Scientist: The target is the head decoration protein from Azospirillum: MATKSTAVFPQTLVSGNAVTTAANVTLTGTPDNTVPLLTAPSDGAEINGLTVLPCATCAATVAYLYASKDTGTTKRLIAAKLVAATTVSTTAAATAVDFGFSDSNLLLLAGNEQLFVGTSVALAAGFSWHAQGRGYTGSV

The starting nanobody, numbered sequentially like the target, is: EVQLQASGGGLVQAGGSLRLSCAASRSVLSFLFTGWYRQAPGKQRELVASIFNEGFTPYPDSVKGRFAISRDNAENTVYLQMNSLKPEDTAVYYCNTYYSDGRDFWGQGTQVTVSS

Co-folded model of the target and the binder:
């Protein structure tokens, strides 16, 4: 395998949003109840932020991140984060759980690669996901 | 290039234990994910243990409480401790490491056979 040795020119802002409500309990083969979060542009992307936020009081939940290079036919589990049990009310707000991607710790996506997400516990109000980054516009 | 070598398989009676090793030719400290998969003949490959960069280790229900994954950074090695083995655990076991730059490496498998 070669590391990425070509300078990249992030030219397009990209973002993705998703809400997961049904429980994702099958993690391989055909993961259940996953939701598309973001599709990289044709030249690829670098993701520098990815968070999940419970939208209501919830039990402890595992938030799962999957990558797919074939339009969701094959989803590969690539990251997970614990969302602690959270109380949400008019006087207690949830805090988004950060997957830790940043400009110094990028998640790189190939052209047209997709991110899908799931959460291990059902929540009717949902878990709100956000991802952001930059799309590439060729290489120099 | 990272080379992954899975070892430690063998024949064991039901109720027994095995410890699998996945040794990397280079440091695995920069990975997002390392996982153990198994594949029985005619079946799809299934994830049975995973360890993420922060040390979080989820397991599917079929092995929860029986399998434990761990990492030894000094030896660049990830282990799978398999206890209370059952005949349905018979499979070829593979280790895998995924990096944030999209590189996805798989080791050669090691056979685990559990006899009744």
């Amino acid at each position: 395998m070669a590391t990425k040795s070509t300078a990249v020119f992030p030219q397009t802002l990209v973002s993705g949003n998703a809400v997961t409500t049904a429980a994702n309990v099958t993690l391989t083969g055909t993961p259940d109840n996953t939701v598309p979060l973001l599709t990289a542009p044709s030249d690829g992307a670098e993701i520098n932020g990815l968070t999940v936020l419970p939208c209501a009081t919830c039990a402890a939940t595992v938030a799962y991140l999957y990558a797919s290079k074939d339009t969701g036919t094959t989803k590969r589990l690539i990251a997970a984060k614990l969302v602690a049990a959270t109380t949400v009310s008019t006087t207690a707000a949830a805090t988004a759980v950060d997957f830790g991607f940043s400009d110094s710790n990028l998640l790189l996506l190939a052209g047209n690669e997709q991110l899908f997400v799931g959460t291990s516990v059902a929540l009717a109000a949902g878990f709100s996901w956000h991802a952001q980054g930059r799309g590439y516009t060729g290489s120099v | 290039e990272v080379q992954l070598q899975a070892s430690g398989g063998g024949l064991v009676q039901a109720g027994g234990s095995l410890r699998l090793s996945c040794a990397a030719s280079r440091s695995v400290l920069s990975f997002l994910f390392t996982g153990w998969y198994r594949q029985a003949p005619g079946k799809q490959r299934e994830l049975v243990a995973s360890i993420f960069n922060e040390g979080f280790t989820p397991y599917p229900d079929s092995v929860k409480g029986r399998f434990a994954i761990s990492r030894d950074n000094a030896e660049n090695t990830v282990y799978l401790q398999m206890n209370s083995l059952k005949p349905e655990d018979t499979a070829v076991y593979y280790c895998n490491t995924y990096y944030s730059d999209g590189r996805d490496f798989w080791g050669q498998g090691t056979q685990v056979t559990v006899s009744s």

Colleague: Every structure here is computed, and each verdict on binding comes from assessing those models, not from measurement.

Scientist: What does Tyr99Asn do in the binder's CDR3?

Colleague: Predicted binding is essentially unchanged. Neither tyrosine nor asparagine makes a lasting contact with the target, which probably explains the indifference. The starting design remains the reference, the best so far against which each variant is compared.

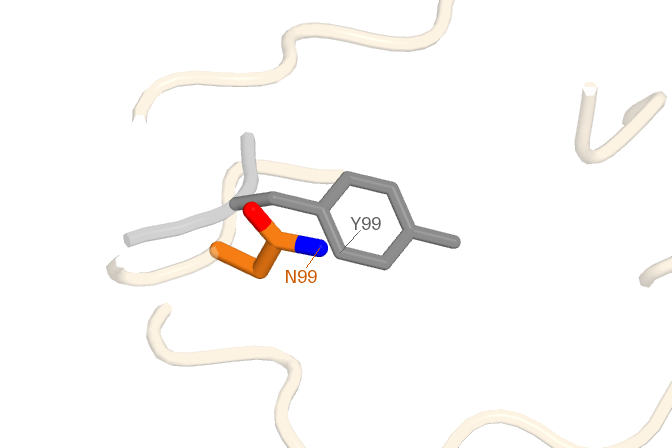
Tyr99Asn, with the old side chain gray and the new one orange; target residues, blue in these close-ups, are too distant to appear. Each close-up shows one of several predicted models, with close polar atoms joined by dashes; the text goes by what most predictions agree on, which may be fewer bonds.

Scientist: And Phe33Leu, in CDR1?

Colleague: That is a predicted loss. The phenylalanine rests against the target's Ile78, on a strand, and with leucine the complex has no reliable placement. The smaller side chain may cover that hydrophobic spot less well in these surroundings. Phe33 stays.

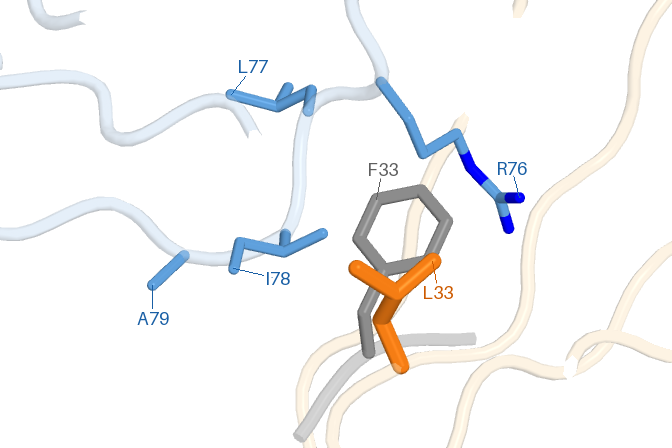
Phe33Leu beside target residues Arg76, Leu77, Ile78 and Ala79.

Scientist: What about Glu54Gly + Phe56Leu in CDR2?

Colleague: Computed binding goes up, and this variant becomes the reference. Glycine gives up Glu54's salt bridge to the target's Lys81. Leu56 lies against target Ala80 and Lys81, where phenylalanine met Val62 and Ala80, and the binder's Leu32 picks up target Ile78 and Ala79. A closer hydrophobic fit may outweigh the lost charge pair, though neither change can be credited separately.

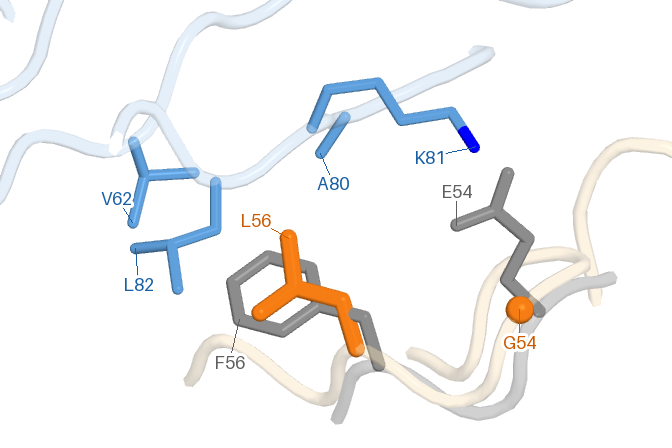
Glu54Gly + Phe56Leu with target Val62, Ala80, Lys81 and Leu82.

Scientist: How does Phe33Pro + Asn53Gln fare?

Colleague: It is predicted to diminish binding sharply, so neither change is kept. The binder's Phe33 touches target Ile78, while Asn53 in CDR2 has no regular partner, and the variant's position on the target is uncertain. Proline removes the ring and constrains the backbone, a plausible cause, but glutamine could contribute.

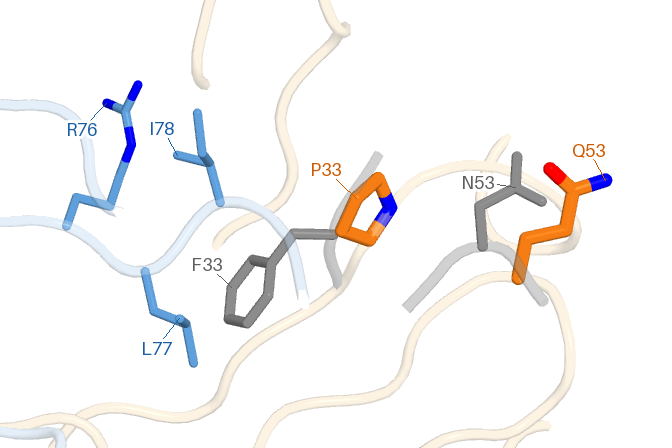
Phe33Pro + Asn53Gln, with target Arg76, Leu77 and Ile78.

Scientist: What happens with Asp101Val in CDR3?

Colleague: A large predicted loss, and the change is dropped. The aspartate sits against the target's Leu108, so a hydrophobic replacement might seem suitable, yet no dependable binding arrangement emerges. That contact doesn't explain the result; perhaps aspartate helps shape the loop.

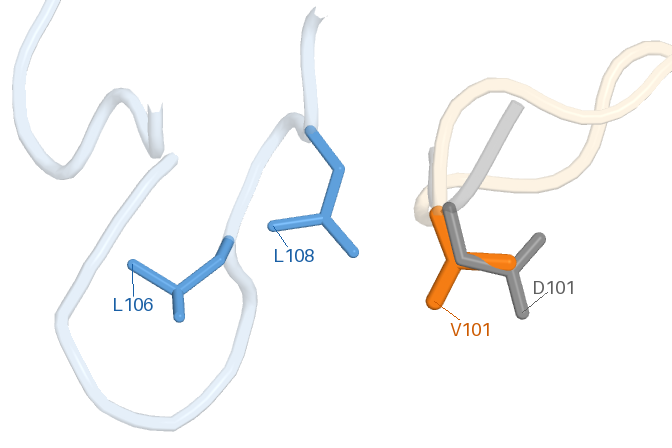
Asp101Val near target Leu106 and Leu108.

Scientist: And Tyr59Phe + Asp101His?

Colleague: Computed binding falls steeply, leaving the reference as it is. The binder's Tyr59, in CDR2, has no stable target contact, and whether His101 still reaches target Leu108 is unclear because the docking is unreliable. Losing aspartate again is suspicious, but the missing tyrosine hydroxyl could also matter.

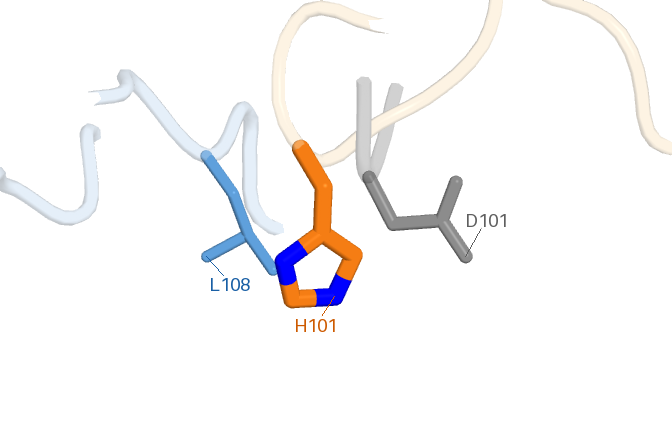
Asp101His next to target Leu108.

Scientist: Suppose Tyr59Phe comes with Phe33Tyr.

Colleague: That pair is expected to hurt badly and is set aside. The model cannot place the binder with any certainty. Tyrosine would bring a polar hydroxyl near the hydrophobic target Ile78, which Phe33 contacts. However, both variants containing Phe59 fare poorly, so I can't single out position 33.

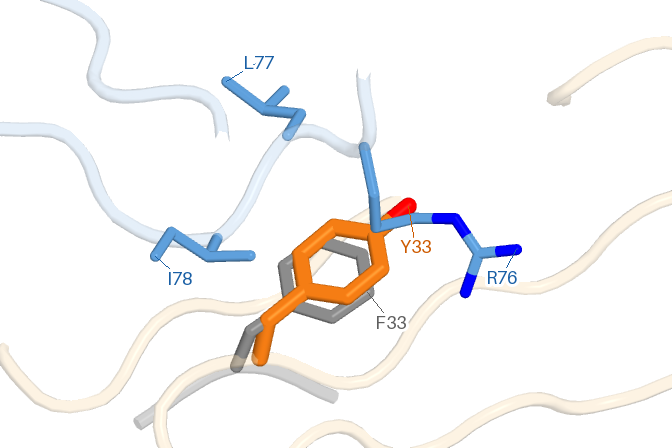
Phe33Tyr alongside target Arg76, Leu77 and Ile78.

Scientist: What comes of Leu56Met + Asp104Pro?

Colleague: Predicted binding drops a long way, and both are discarded. In the reference, Leu56 meets target Ala80 and Lys81, and Asp104 in CDR3 forms a salt bridge with target Arg76. The variant has no trustworthy pose. Proline cannot make that bridge and may bend the loop, although methionine's share is unknown.

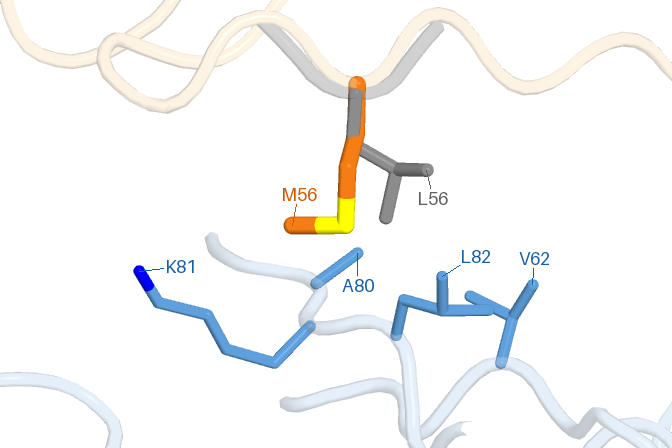
Leu56Met overlaid on the reference pose, with target Val62, Ala80, Lys81 and Leu82.

Scientist: What about Pro58Asp in CDR2?

Colleague: It is predicted to diminish binding severely, so proline stays. Pro58 only grazes the target's Tyr64, and with aspartate the binding arrangement is unresolved. A charge may be unwelcome beside that aromatic ring and the nearby target Leu27.

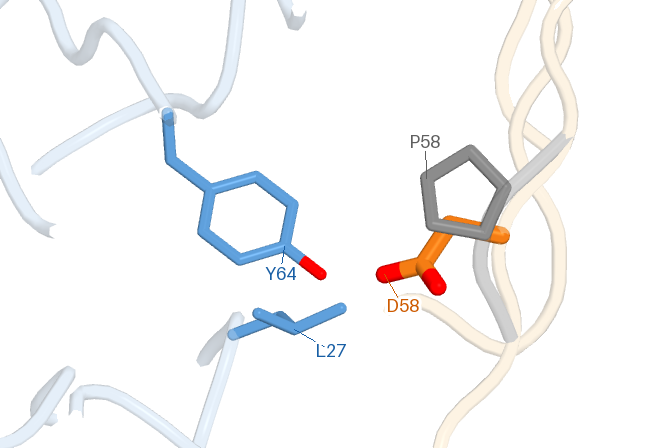
Pro58Asp overlaid on the reference pose, near target Leu27 and Tyr64.

Scientist: How about Phe52Tyr + Ser100Pro?

Colleague: A heavy predicted loss, with neither change retained and no convincing complex. Phe52 in CDR2 lies along the target strand from Leu77 to Ala80. Ser100 in CDR3 touches target Leu107, hydrogen-bonds to the Leu106 backbone, and pairs its own backbone with that of Leu108. Proline lacks both a hydroxyl and an amide hydrogen, so it could disrupt these bonds, but the tyrosine may be costly too.

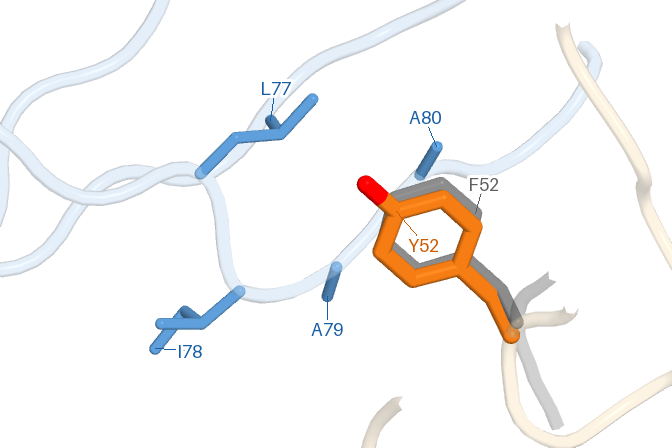
Phe52Tyr against target Leu77, Ile78, Ala79 and Ala80.

Scientist: And Phe52Arg alone?

Colleague: Computed binding goes far down, and arginine is not adopted. Its contacts can't be read from so uncertain a model. It replaces the ring covering target Leu77 to Ala80 and would put a positive charge near target Lys81, possibly causing repulsion.

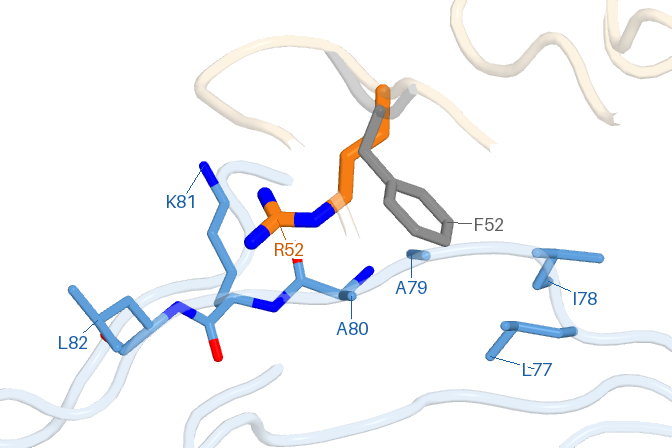
Phe52Arg overlaid on the reference pose, beside the target stretch from Leu77 to Leu82.

Scientist: What does Phe52Gly do?

Colleague: It is expected to hurt greatly, so the reference stands. The binder again finds no well-defined seat. Glycine presumably gives up the ring's contact with the target strand while offering nothing in return.

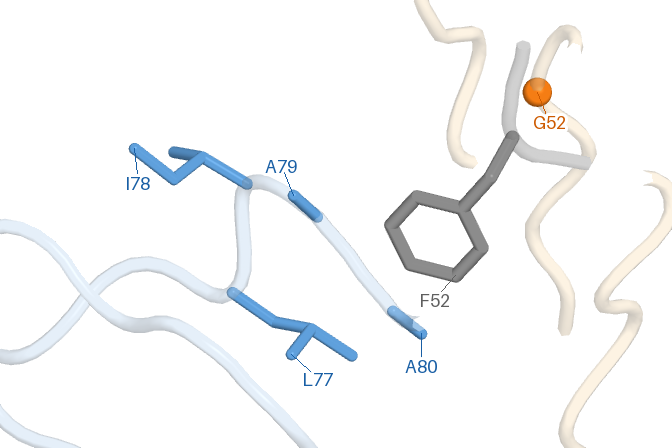
Phe52Gly overlaid on the reference pose, with target Leu77, Ile78, Ala79 and Ala80.

Scientist: And Pro58Val?

Colleague: A large predicted gain, making this the new reference. Valine nestles against the target's Tyr64, which proline only brushed. A compact, branched hydrophobic group seems to suit that ring in a way the charged aspartate does not.

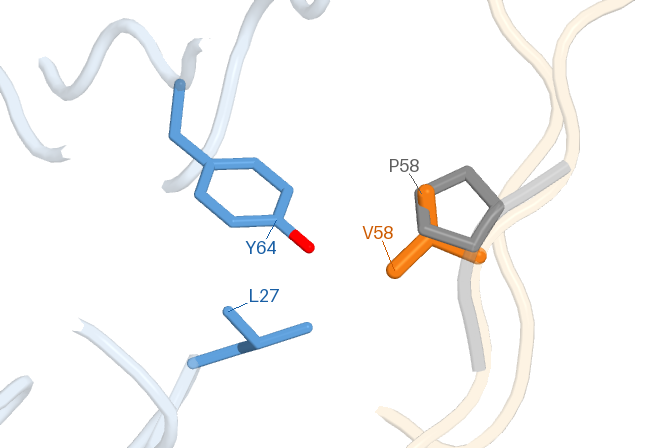
Pro58Val near target Leu27 and Tyr64.

Scientist: What is the effect of Leu32Phe in CDR1?

Colleague: Computed binding declines steeply, and leucine is kept. Leu32 touches target Ile78, Ala79 and Phe101; the new ring keeps Phe101 but trades the other two for Leu107. Elsewhere, the binder's Tyr98 gains contact with target Arg76, while Ser100 loses its hydrogen bond to the target's Leu106 backbone. The extra bulk may nudge CDR3 out of place.

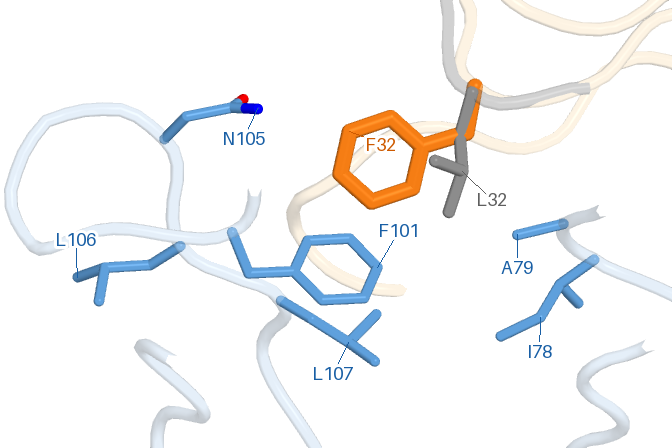
Leu32Phe among target Ile78, Ala79, Phe101, Leu106 and Leu107.

Scientist: What about Phe33Leu + Phe52Glu?

Colleague: Together they are predicted to boost binding, and both enter the reference. Leu33 keeps the contacts Phe33 makes in the preceding reference, with target Leu77 and Ile78. Glu52 leaves the Leu77 to Ala80 stretch and forms a salt bridge with target Lys81, which also gains a hydrogen bond from the binder's Asn53. The binder's Leu56 adds target Val62, and its framework Leu47 shifts its nonpolar contact from target Thr28 to Leu27.

Charge pairing could explain why glutamate is accommodated where arginine and glycine are not, but it never appears alone. Since Phe33Leu is a predicted loss in the starting design, its effect seems to depend on the surrounding residues.

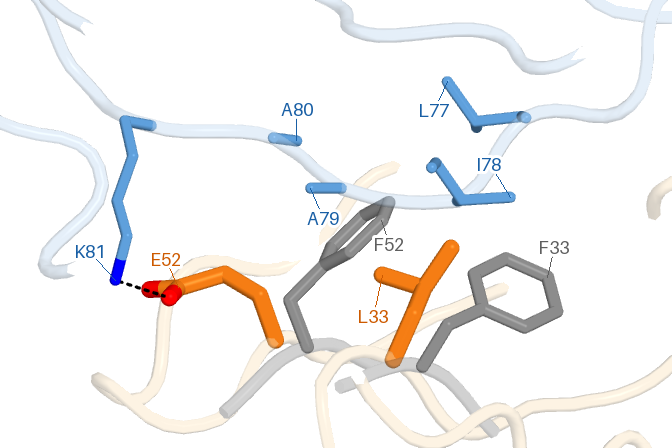
Phe33Leu + Phe52Glu along the target stretch from Leu77 to Lys81.

Scientist: How does Asn53Tyr + Tyr98Ser turn out?

Colleague: It is expected to hurt considerably, and neither change carries forward. The binder's Asn53 now hydrogen-bonds to target Lys81, and Tyr98 in CDR3 leans on target Ile78. The variant's orientation is doubtful. Crowding the lysine or uncovering the isoleucine could each be responsible.

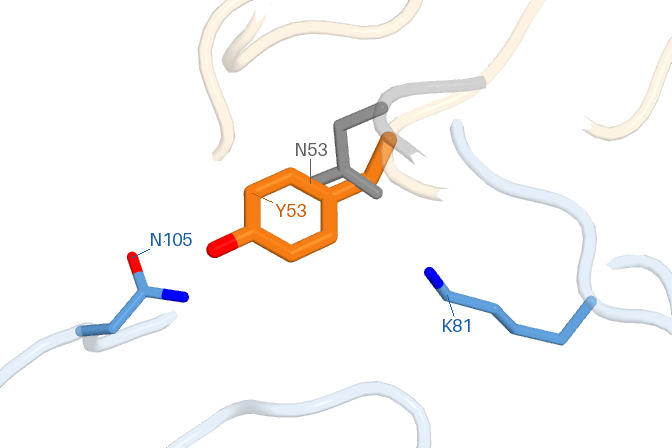
Asn53Tyr overlaid on the reference pose, near target Lys81 and Asn105.

Scientist: And Val58Tyr?

Colleague: A major predicted loss, so valine stays. Its contact with target Tyr64 gives way to a complex with no secure geometry. Tyrosine is probably too large for a site that seems to prefer a small nonpolar group.

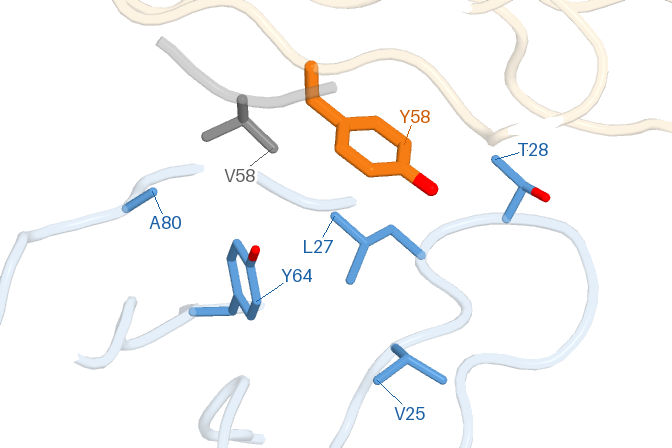
Val58Tyr among target Val25, Leu27, Thr28, Tyr64 and Ala80.

Scientist: Which design comes out best overall?

Colleague: The one carrying Phe33Leu + Phe52Glu + Glu54Gly + Phe56Leu + Pro58Val. It shows a large predicted gain over the start, with a confidently modelled interface. Its sequence is: EVQLQASGGGLVQAGGSLRLSCAASRSVLSFLLTGWYRQAPGKQRELVASIENGGLTVYPDSVKGRFAISRDNAENTVYLQMNSLKPEDTAVYYCNTYYSDGRDFWGQGTQVTVSS

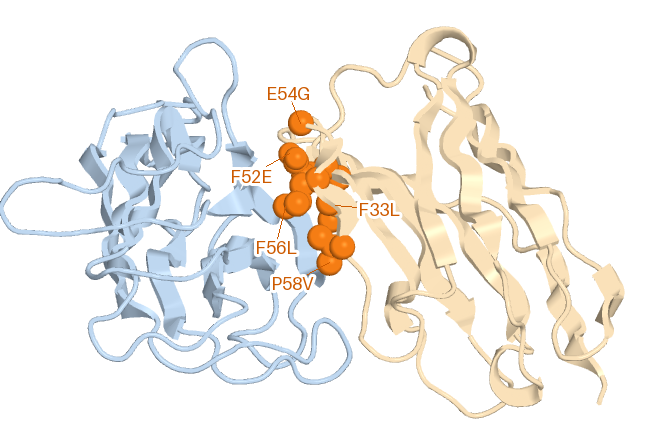
The whole final complex, with the target pale blue, the binder pale orange and side chains that differ from the start as orange spheres.

Scientist: So what does this target want from a binder?

Colleague: The predictions favor hydrophobic contacts of the right size, flanked by partners for two positive charges. Binder Leu33 and Tyr98 cover target Ile78, Leu32 meets Phe101, and Leu56 spans Val62 and Ala80 to Leu82. The clearest single gain in computed binding comes from a compact valine at binder position 58, against target Tyr64.

Target Lys81 is served by the binder's acidic Glu52 and polar Asn53. Target Arg76 takes a salt bridge from Asp104 and hydrogen bonds from Asn96 and framework Tyr37. Binder Ser100 bonds to the target backbone at Leu106 and Leu108, with Asp101 worth keeping beside it.

The models disfavor phenylalanine at binder position 32, aspartate or tyrosine at 58, arginine or glycine at 52, and valine at 101. Prolines at 33, 100 and 104 also look risky, though each appears only alongside another change.